Designing a minibinder for an AAA ATPase

The target is ATPase AAA from Halococcus thailandensis.

Target sequence: MLRTGRFSEKIEVPPPAADTRIALFDAHLSAPVDGIDPEAIGARTDGFVASDMANVAERSARKAMQRAKSETGSGEVTQQDVMEAVSEVDSGQ

Starting binder: MTREEIIDTLFDEALKKAEAYKEKAKEYPEEAKEGLLVWIKSLQIIKEKEPGYSKETLEKLIKIYEEL

Predicted complex (target, then binder):
């Protein structure tokens, strides 16, 4: 019997609030940005924990770097990069 | 938000999360350790990028982590 009383005895650490999620994203982002809307990031990441926000930042930077390698961009992270990264993390990819 | 405000927000929230993970560790110690470690890594990244910030908060989180 692995688990009993799961819903009533589990202690959950609440996920960070929107301002904190935006701050986590910015702290973990290793690439420059062009036209990022931080409020949209907060609005689309309800329930994301700290590791999710780090993952979003890493994926965003990777997308920008791939564009720079293919000479279709300057290596700056765009809002589209971020929203795609959010969707990927949200879906478990 | 300014860079300084971002970092101050994260330091304040990291302390709140560390206290919450101490409570979680009473029943779920491995999950609490994993959760707190992400915050420790976040603060380590900031400390490396912004060495002018005090490492007191990071040291507090590490002490809490070691006691979980």
């Amino acid at each position: 019997m692995l688990r009993t009383g799961r819903f009533s005895e589990k202690i959950e650490v609440p996920p960070p609030a929107a301002d904190t999620r935006i701050a986590l994203f910015d702290a973990h982002l290793s690439a420059p940005v062009d036209g990022i809307d931080p409020e949209a990031i907060g609005a689309r990441t309800d329930g994301f924990v700290a590791s999710d926000m780090a993952n979003v930042a890493e994926r965003s930077a990777r997308k920008a770097m791939q564009r720079a390698k293919s000479e279709t961009g300057s290596g700056e992270v765009t809002q589209q990069d971020v929203m795609e990264a959010v969707s990927e993390v949200d879906s478990g990819q | 938000m300014t860079r300084e405000e971002i970092i101050d927000t994260l330091f304040d929230e990291a302390l709140k999360k560390a206290e919450a993970y101490k409570e979680k560790a009473k029943e779920y110690p491995e999950e609490a350790k994993e959760g707190l470690l992400v915050w420790i890594k976040s603060l380590q990244i900031i400390k490396e990028k912004e060495p002018g910030y005090s490492k007191e908060t990071l040291e507090k989180l590490i002490k809490i982590y070691e006691e979980l």

All structures here are computed, so read every effect on binding as a prediction rather than a measurement.

1. Binder Glu27, in helix 1, rests against target Ile11. What would you expect from swapping Glu27 to Arg? Expect predicted binding much like that of the parent, the best design so far, which stays in place. Arg keeps the Ile11 contact, suggesting that the sign of the charge matters little here.

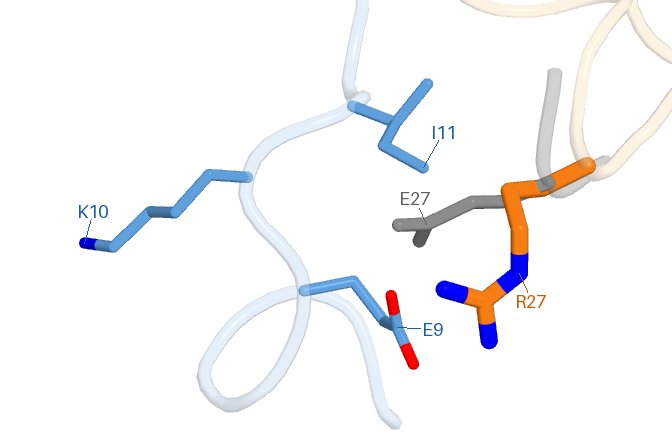
Glu27 to Arg beside target Glu9, Lys10 and Ile11, with the old side chain gray, the new one orange and target residues blue. Only one of the repeated predictions is pictured each time, with dashes for its possible hydrogen bonds; some don't hold up in repeat predictions, and the text doesn't count them.

2. Binder Ser42, in helix 2, touches and hydrogen-bonds to target His28. Is Ser42 to Thr a help, a hindrance or neither? A large predicted help, and this candidate becomes the parent. Thr keeps the hydrogen bond, and its extra methyl group probably improves the fit, although binder Ile46 eases away from target Ala27.

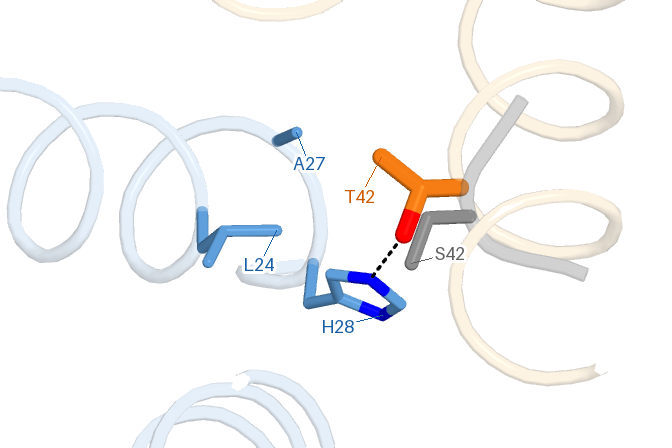
Ser42 to Thr near target Leu24, Ala27 and His28.

3. Binder Glu27 still lies against target Ile11. Does Glu27 to Lys give better affinity than the parent has? No, predicted affinity is about equal, so Glu stays. Lys retains the contact and adds a salt bridge to target Glu9, but exposed charge pairs often gain little over contact with water.

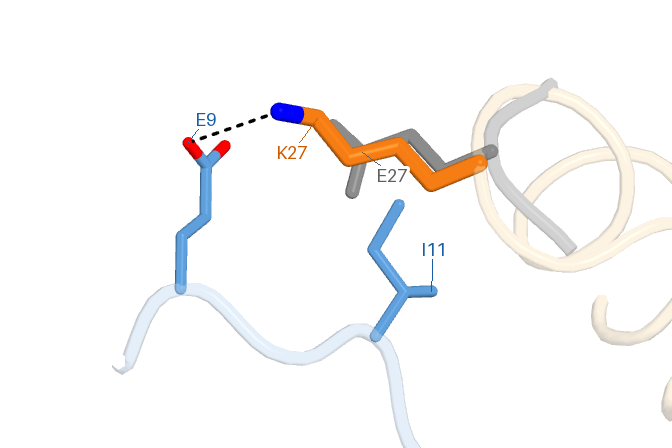
Glu27 to Lys with target Glu9 and Ile11.

4. Binder Ile6, in helix 1, leans on target Ala23. Does Ile6 to Lys tighten or loosen the modelled complex? It tightens it, and the swap is carried forward. Lys also touches Ala23, so the contacts alone do not explain the gain; its positive charge may suit nearby target Asp26.

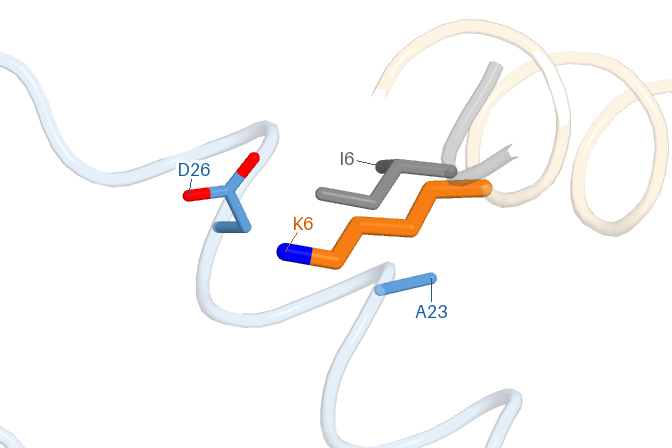
Ile6 to Lys with target Ala23 and Asp26.

5. In helix 1, binder Glu13 touches target Thr20, while binder Lys17 and Tyr21 cover target Val13, and Lys17 hydrogen-bonds to the backbone of target Pro14. What would you expect from Glu13 to Asp, Lys17 to Gln and Tyr21 to Leu together? Expect much weaker predicted binding. Asp gains a hydrogen bond to Thr20, Leu still meets Val13, and Gln keeps the backbone bond but leaves Val13. Binder positions 6, 9 and 45 also lose contacts. Shorter side chains may unsettle the fit, but no single swap can be blamed.

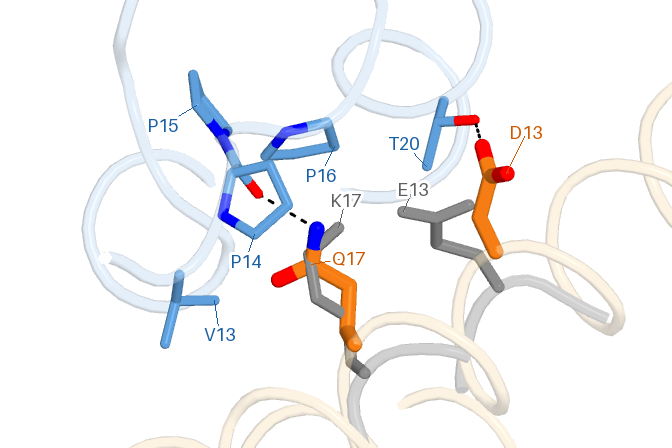
Lys17 to Gln and Glu13 to Asp near target Val13, Pro14 and Thr20.

6. Binder Lys41, in helix 2, lies against target His28 and forms a salt bridge with target Glu58. What is your verdict on Lys41 to Leu? A severe predicted hindrance. The model finds no reliable placement for the binder. Leu cannot pair with Glu58, which suggests that this charge helps anchor the helix.

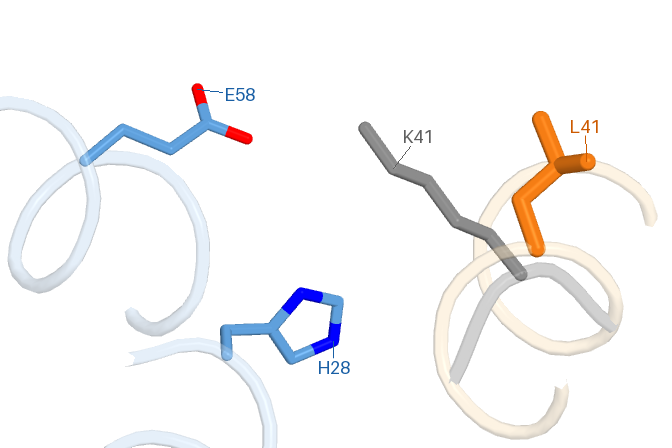
Lys41 to Leu, laid onto the parent's pose, with target His28 and Glu58.

7. Binder Lys6 touches target Ala23, binder Leu10 covers target Ala23 and Leu24, and binder Trp39 meets target Leu24 and Ala50. Do Lys6 to His, Leu10 to Met and Trp39 to Leu improve affinity? No, predicted affinity is far poorer, and the binder's position becomes uncertain. Reshaping both side chains around target Leu24 may spoil a hydrophobic patch, though the three effects cannot be separated here.

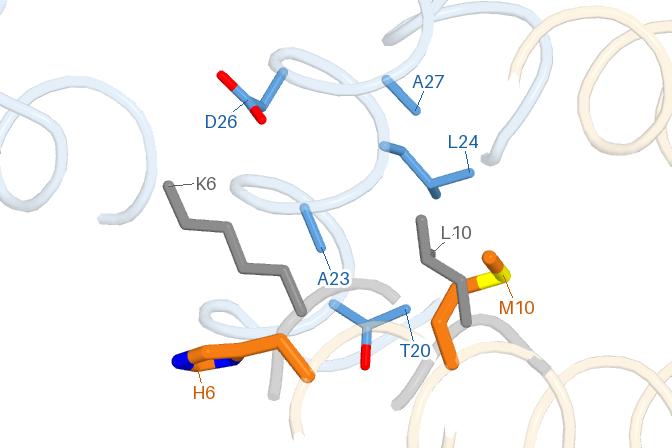
Leu10 to Met and Lys6 to His, laid onto the parent's pose, near target Ala23, Leu24 and Asp26.

8. Binder Val38 sits on target Ala50 and Ser51, binder Lys6 on target Ala23, and binder Lys41 by target His28 and Glu58. Do Lys6 to Ile, Val38 to Leu and Lys41 to Ile tighten or loosen the modelled complex? They loosen it greatly. Positions 6 and 38 keep their partners, but Ile41 only grazes His28 and has no salt bridge. Losing both lysines is a plausible cause, given candidates 4 and 6; the effect of Leu38 is unknown.

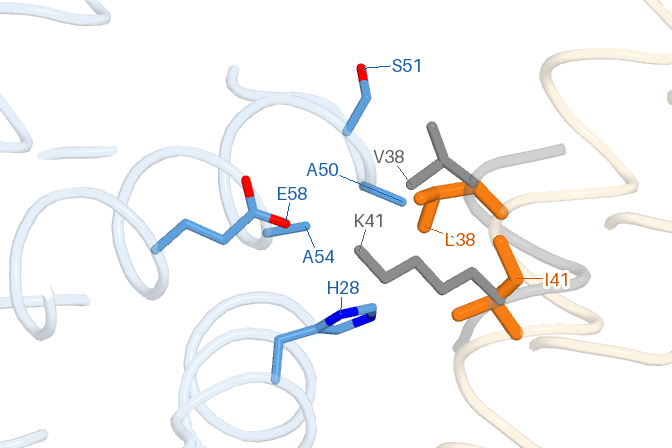
Val38 to Leu and Lys41 to Ile near target His28, Ala50, Ser51 and Glu58.

9. Binder Lys17 lies along target Val13 and hydrogen-bonds to the backbone of target Pro14. What would you expect from Lys17 to Met? Expect roughly unchanged predicted binding, so Lys stays. Met merely brushes target Val13, Pro14 and Pro16, implying that the hydrogen bond is dispensable.

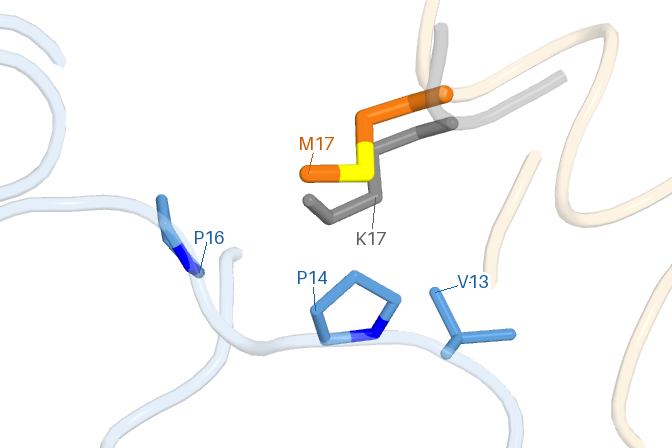
Lys17 to Met with target Val13, Pro14 and Pro16.

10. Binder Lys6 contacts target Ala23, binder Tyr21 contacts target Val13, and binder Trp39 spans target Leu24 and Ala50. Are Lys6 to Phe, Tyr21 to Phe and Trp39 to Leu a help or a hindrance? A major predicted hindrance, leaving no trustworthy arrangement of the complex. Like candidate 7, this one gives up both Lys6 and the broad Trp39 ring, and either loss could matter.

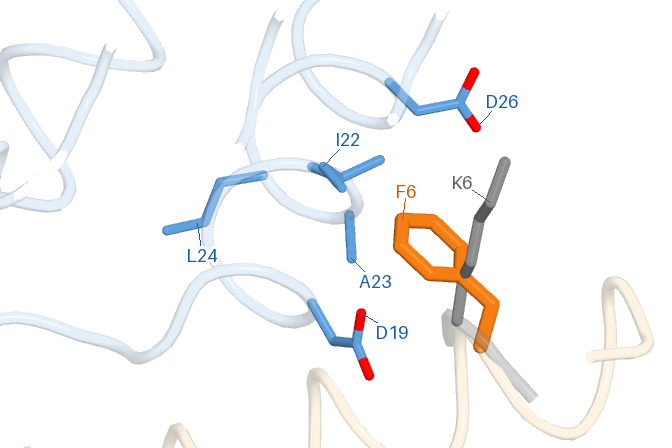
Lys6 to Phe, laid onto the parent's pose, near target Ile22, Ala23 and Asp26.

11. Binder Lys24, in helix 1, touches target Ile11 and Val13. Does Lys24 to Gln raise affinity? No, predicted affinity is about the same, and the parent stands. Gln keeps both contacts and hydrogen-bonds to the Ile11 backbone, perhaps only replacing a bond to water.

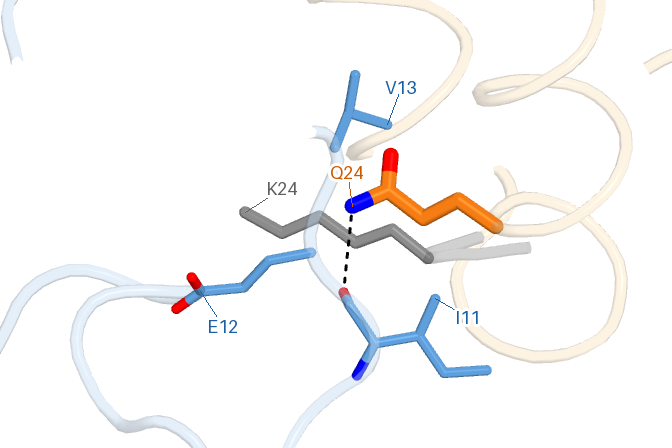
Lys24 to Gln with target Ile11, Glu12 and Val13.

12. Binder Lys24 meets target Ile11 and Val13, and binder Trp39 meets target Leu24 and Ala50. Binder Thr42 touches target Leu24 and hydrogen-bonds to target His28. Do Lys24 to Arg, Trp39 to Tyr and Thr42 to Ile tighten or loosen the modelled complex? They loosen it sharply, and no dependable binding position emerges. Ile lacks the hydroxyl that bonds to His28 and Tyr is smaller than Trp, so both are suspects.

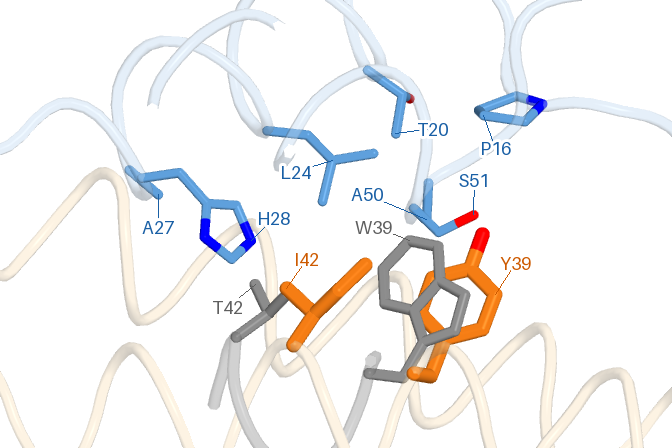
Thr42 to Ile and Trp39 to Tyr near target Leu24, His28 and Ala50.

13. Binder Thr9 touches target Thr20, binder Lys24 touches target Ile11 and Val13, and binder Arg3 and Lys49 lie at opposite ends of the helical pair, Lys49 hydrogen-bonding to the backbone of target Ala27. What would you expect from Thr9 to Ile, Lys24 to Gln and Lys49 to Arg? Expect stronger predicted binding; all three enter the parent. Ile stays on Thr20, Gln touches Val13 and bonds to the Ile11 backbone, and Arg keeps the Ala27 bond. Binder Met1 also reaches target Ile22. Since Gln24 alone changed little, the gain probably comes from the other swaps or the combination.

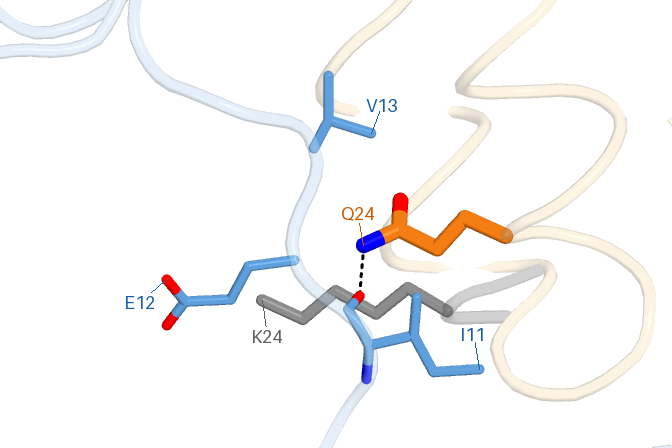
Lys24 to Gln in this candidate, with target Ile11, Glu12 and Val13.

14. Binder Leu10, in helix 1, nestles against target Ala23 and Leu24. Is Leu10 to Phe a help, a hindrance or neither? A predicted hindrance. Phe keeps both partners and adds target Thr20, and binder Glu27 and Trp39 gain contacts, but binder Met1 loses target Asp19 and Ile22, and binder Lys6 loses Ala23. The ring may pry the start of the helix away.

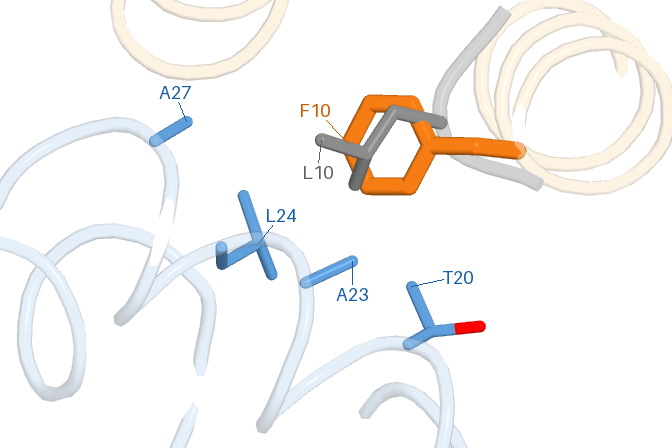
Leu10 to Phe with target Thr20, Ala23, Leu24 and Ala27.

15. Binder Leu10 covers target Ala23 and Leu24; in helix 2, binder Ile45 rests on target His28 and binder Ile46 skims target Ala27. Do Leu10 to Asn, Ile45 to Val and Ile46 to Met improve affinity? No, predicted affinity is much poorer, and the model cannot place the binder with confidence. Polar Asn probably suits the hydrophobic patch badly, though the other swaps may contribute.

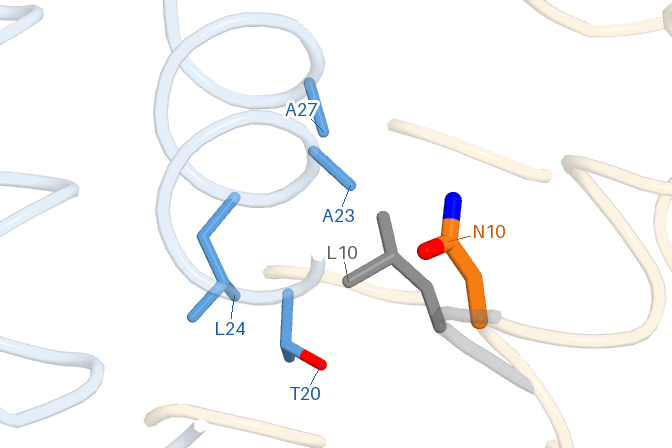
Leu10 to Asn, laid onto the parent's pose, near target Ala23 and Leu24.

16. Binder Leu10 remains on target Ala23 and Leu24. Does Leu10 to Met alone tighten or loosen the modelled complex? It loosens it considerably. Met touches the same pair, but binder Met1 loses target Ile22 and binder Lys6 loses target Asp26. Together with the Phe result, this suggests that Leu's compact, branched shape matters beyond its hydrophobicity.

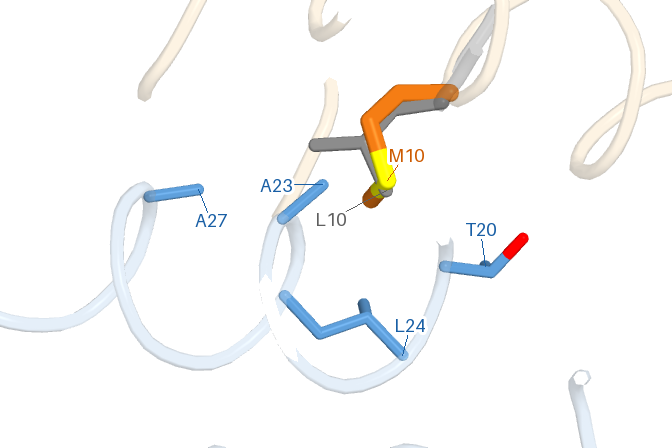
Leu10 to Met with target Thr20, Ala23, Leu24 and Ala27.

17. Binder Gln24 touches target Val13 and hydrogen-bonds to the backbone of target Ile11. What would you expect from Gln24 to Leu? Expect little change in predicted binding, so Gln stays. Leu keeps the Val13 contact without the hydrogen bond, again suggesting that the bond contributes little.

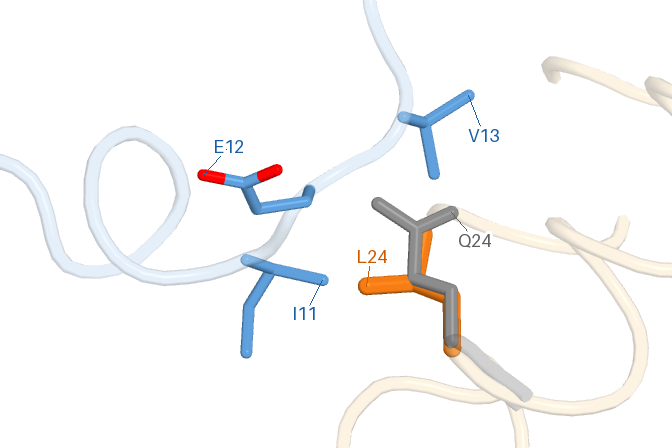
Gln24 to Leu with target Ile11, Glu12 and Val13.

The best design is candidate 13, predicted to bind far better than the starting binder, with a confidently modelled interface. It carries Ile6 to Lys, Thr9 to Ile, Lys24 to Gln, Ser42 to Thr and Lys49 to Arg.

Final binder: MTREEKIDILFDEALKKAEAYKEQAKEYPEEAKEGLLVWIKTLQIIKEREPGYSKETLEKLIKIYEEL

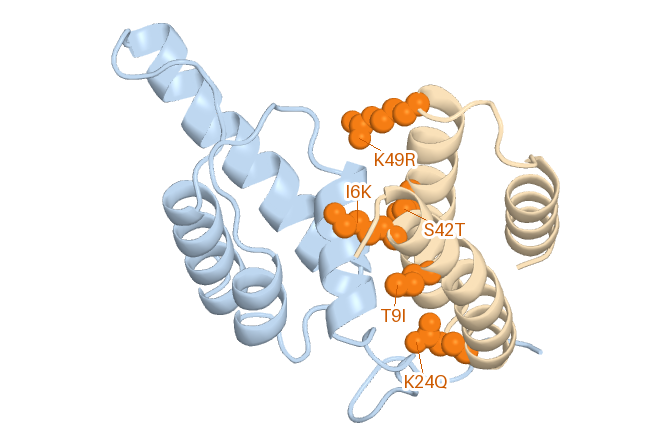
The whole final complex, with the target pale blue, the binder pale orange and side chains that differ from the start as orange spheres.

The predictions favor a close fit around target Ala23, Leu24 and His28. On the binder, that means Leu10 against Ala23 and Leu24, and the small hydroxyl-bearing Thr42 at His28. They also favor Lys6, which forms a salt bridge with target Asp26 in the final model, and Lys41, which paired with target Glu58 in an earlier parent. Binder Trp39, over target Leu24 and Ala50, looks worth keeping, although it was only replaced alongside other swaps. Ile9 and Arg49 are likewise supported only as part of a group.

Binder positions 17, 24 and 27, facing the target loop from Ile11 to Pro14, tolerated the single swaps tried, and extra polar bonds there brought no predicted gain by themselves. The models argue against Phe or Met at binder position 10, a hydrophobic replacement for Lys41, and shortening binder residues 13, 17 and 21 together.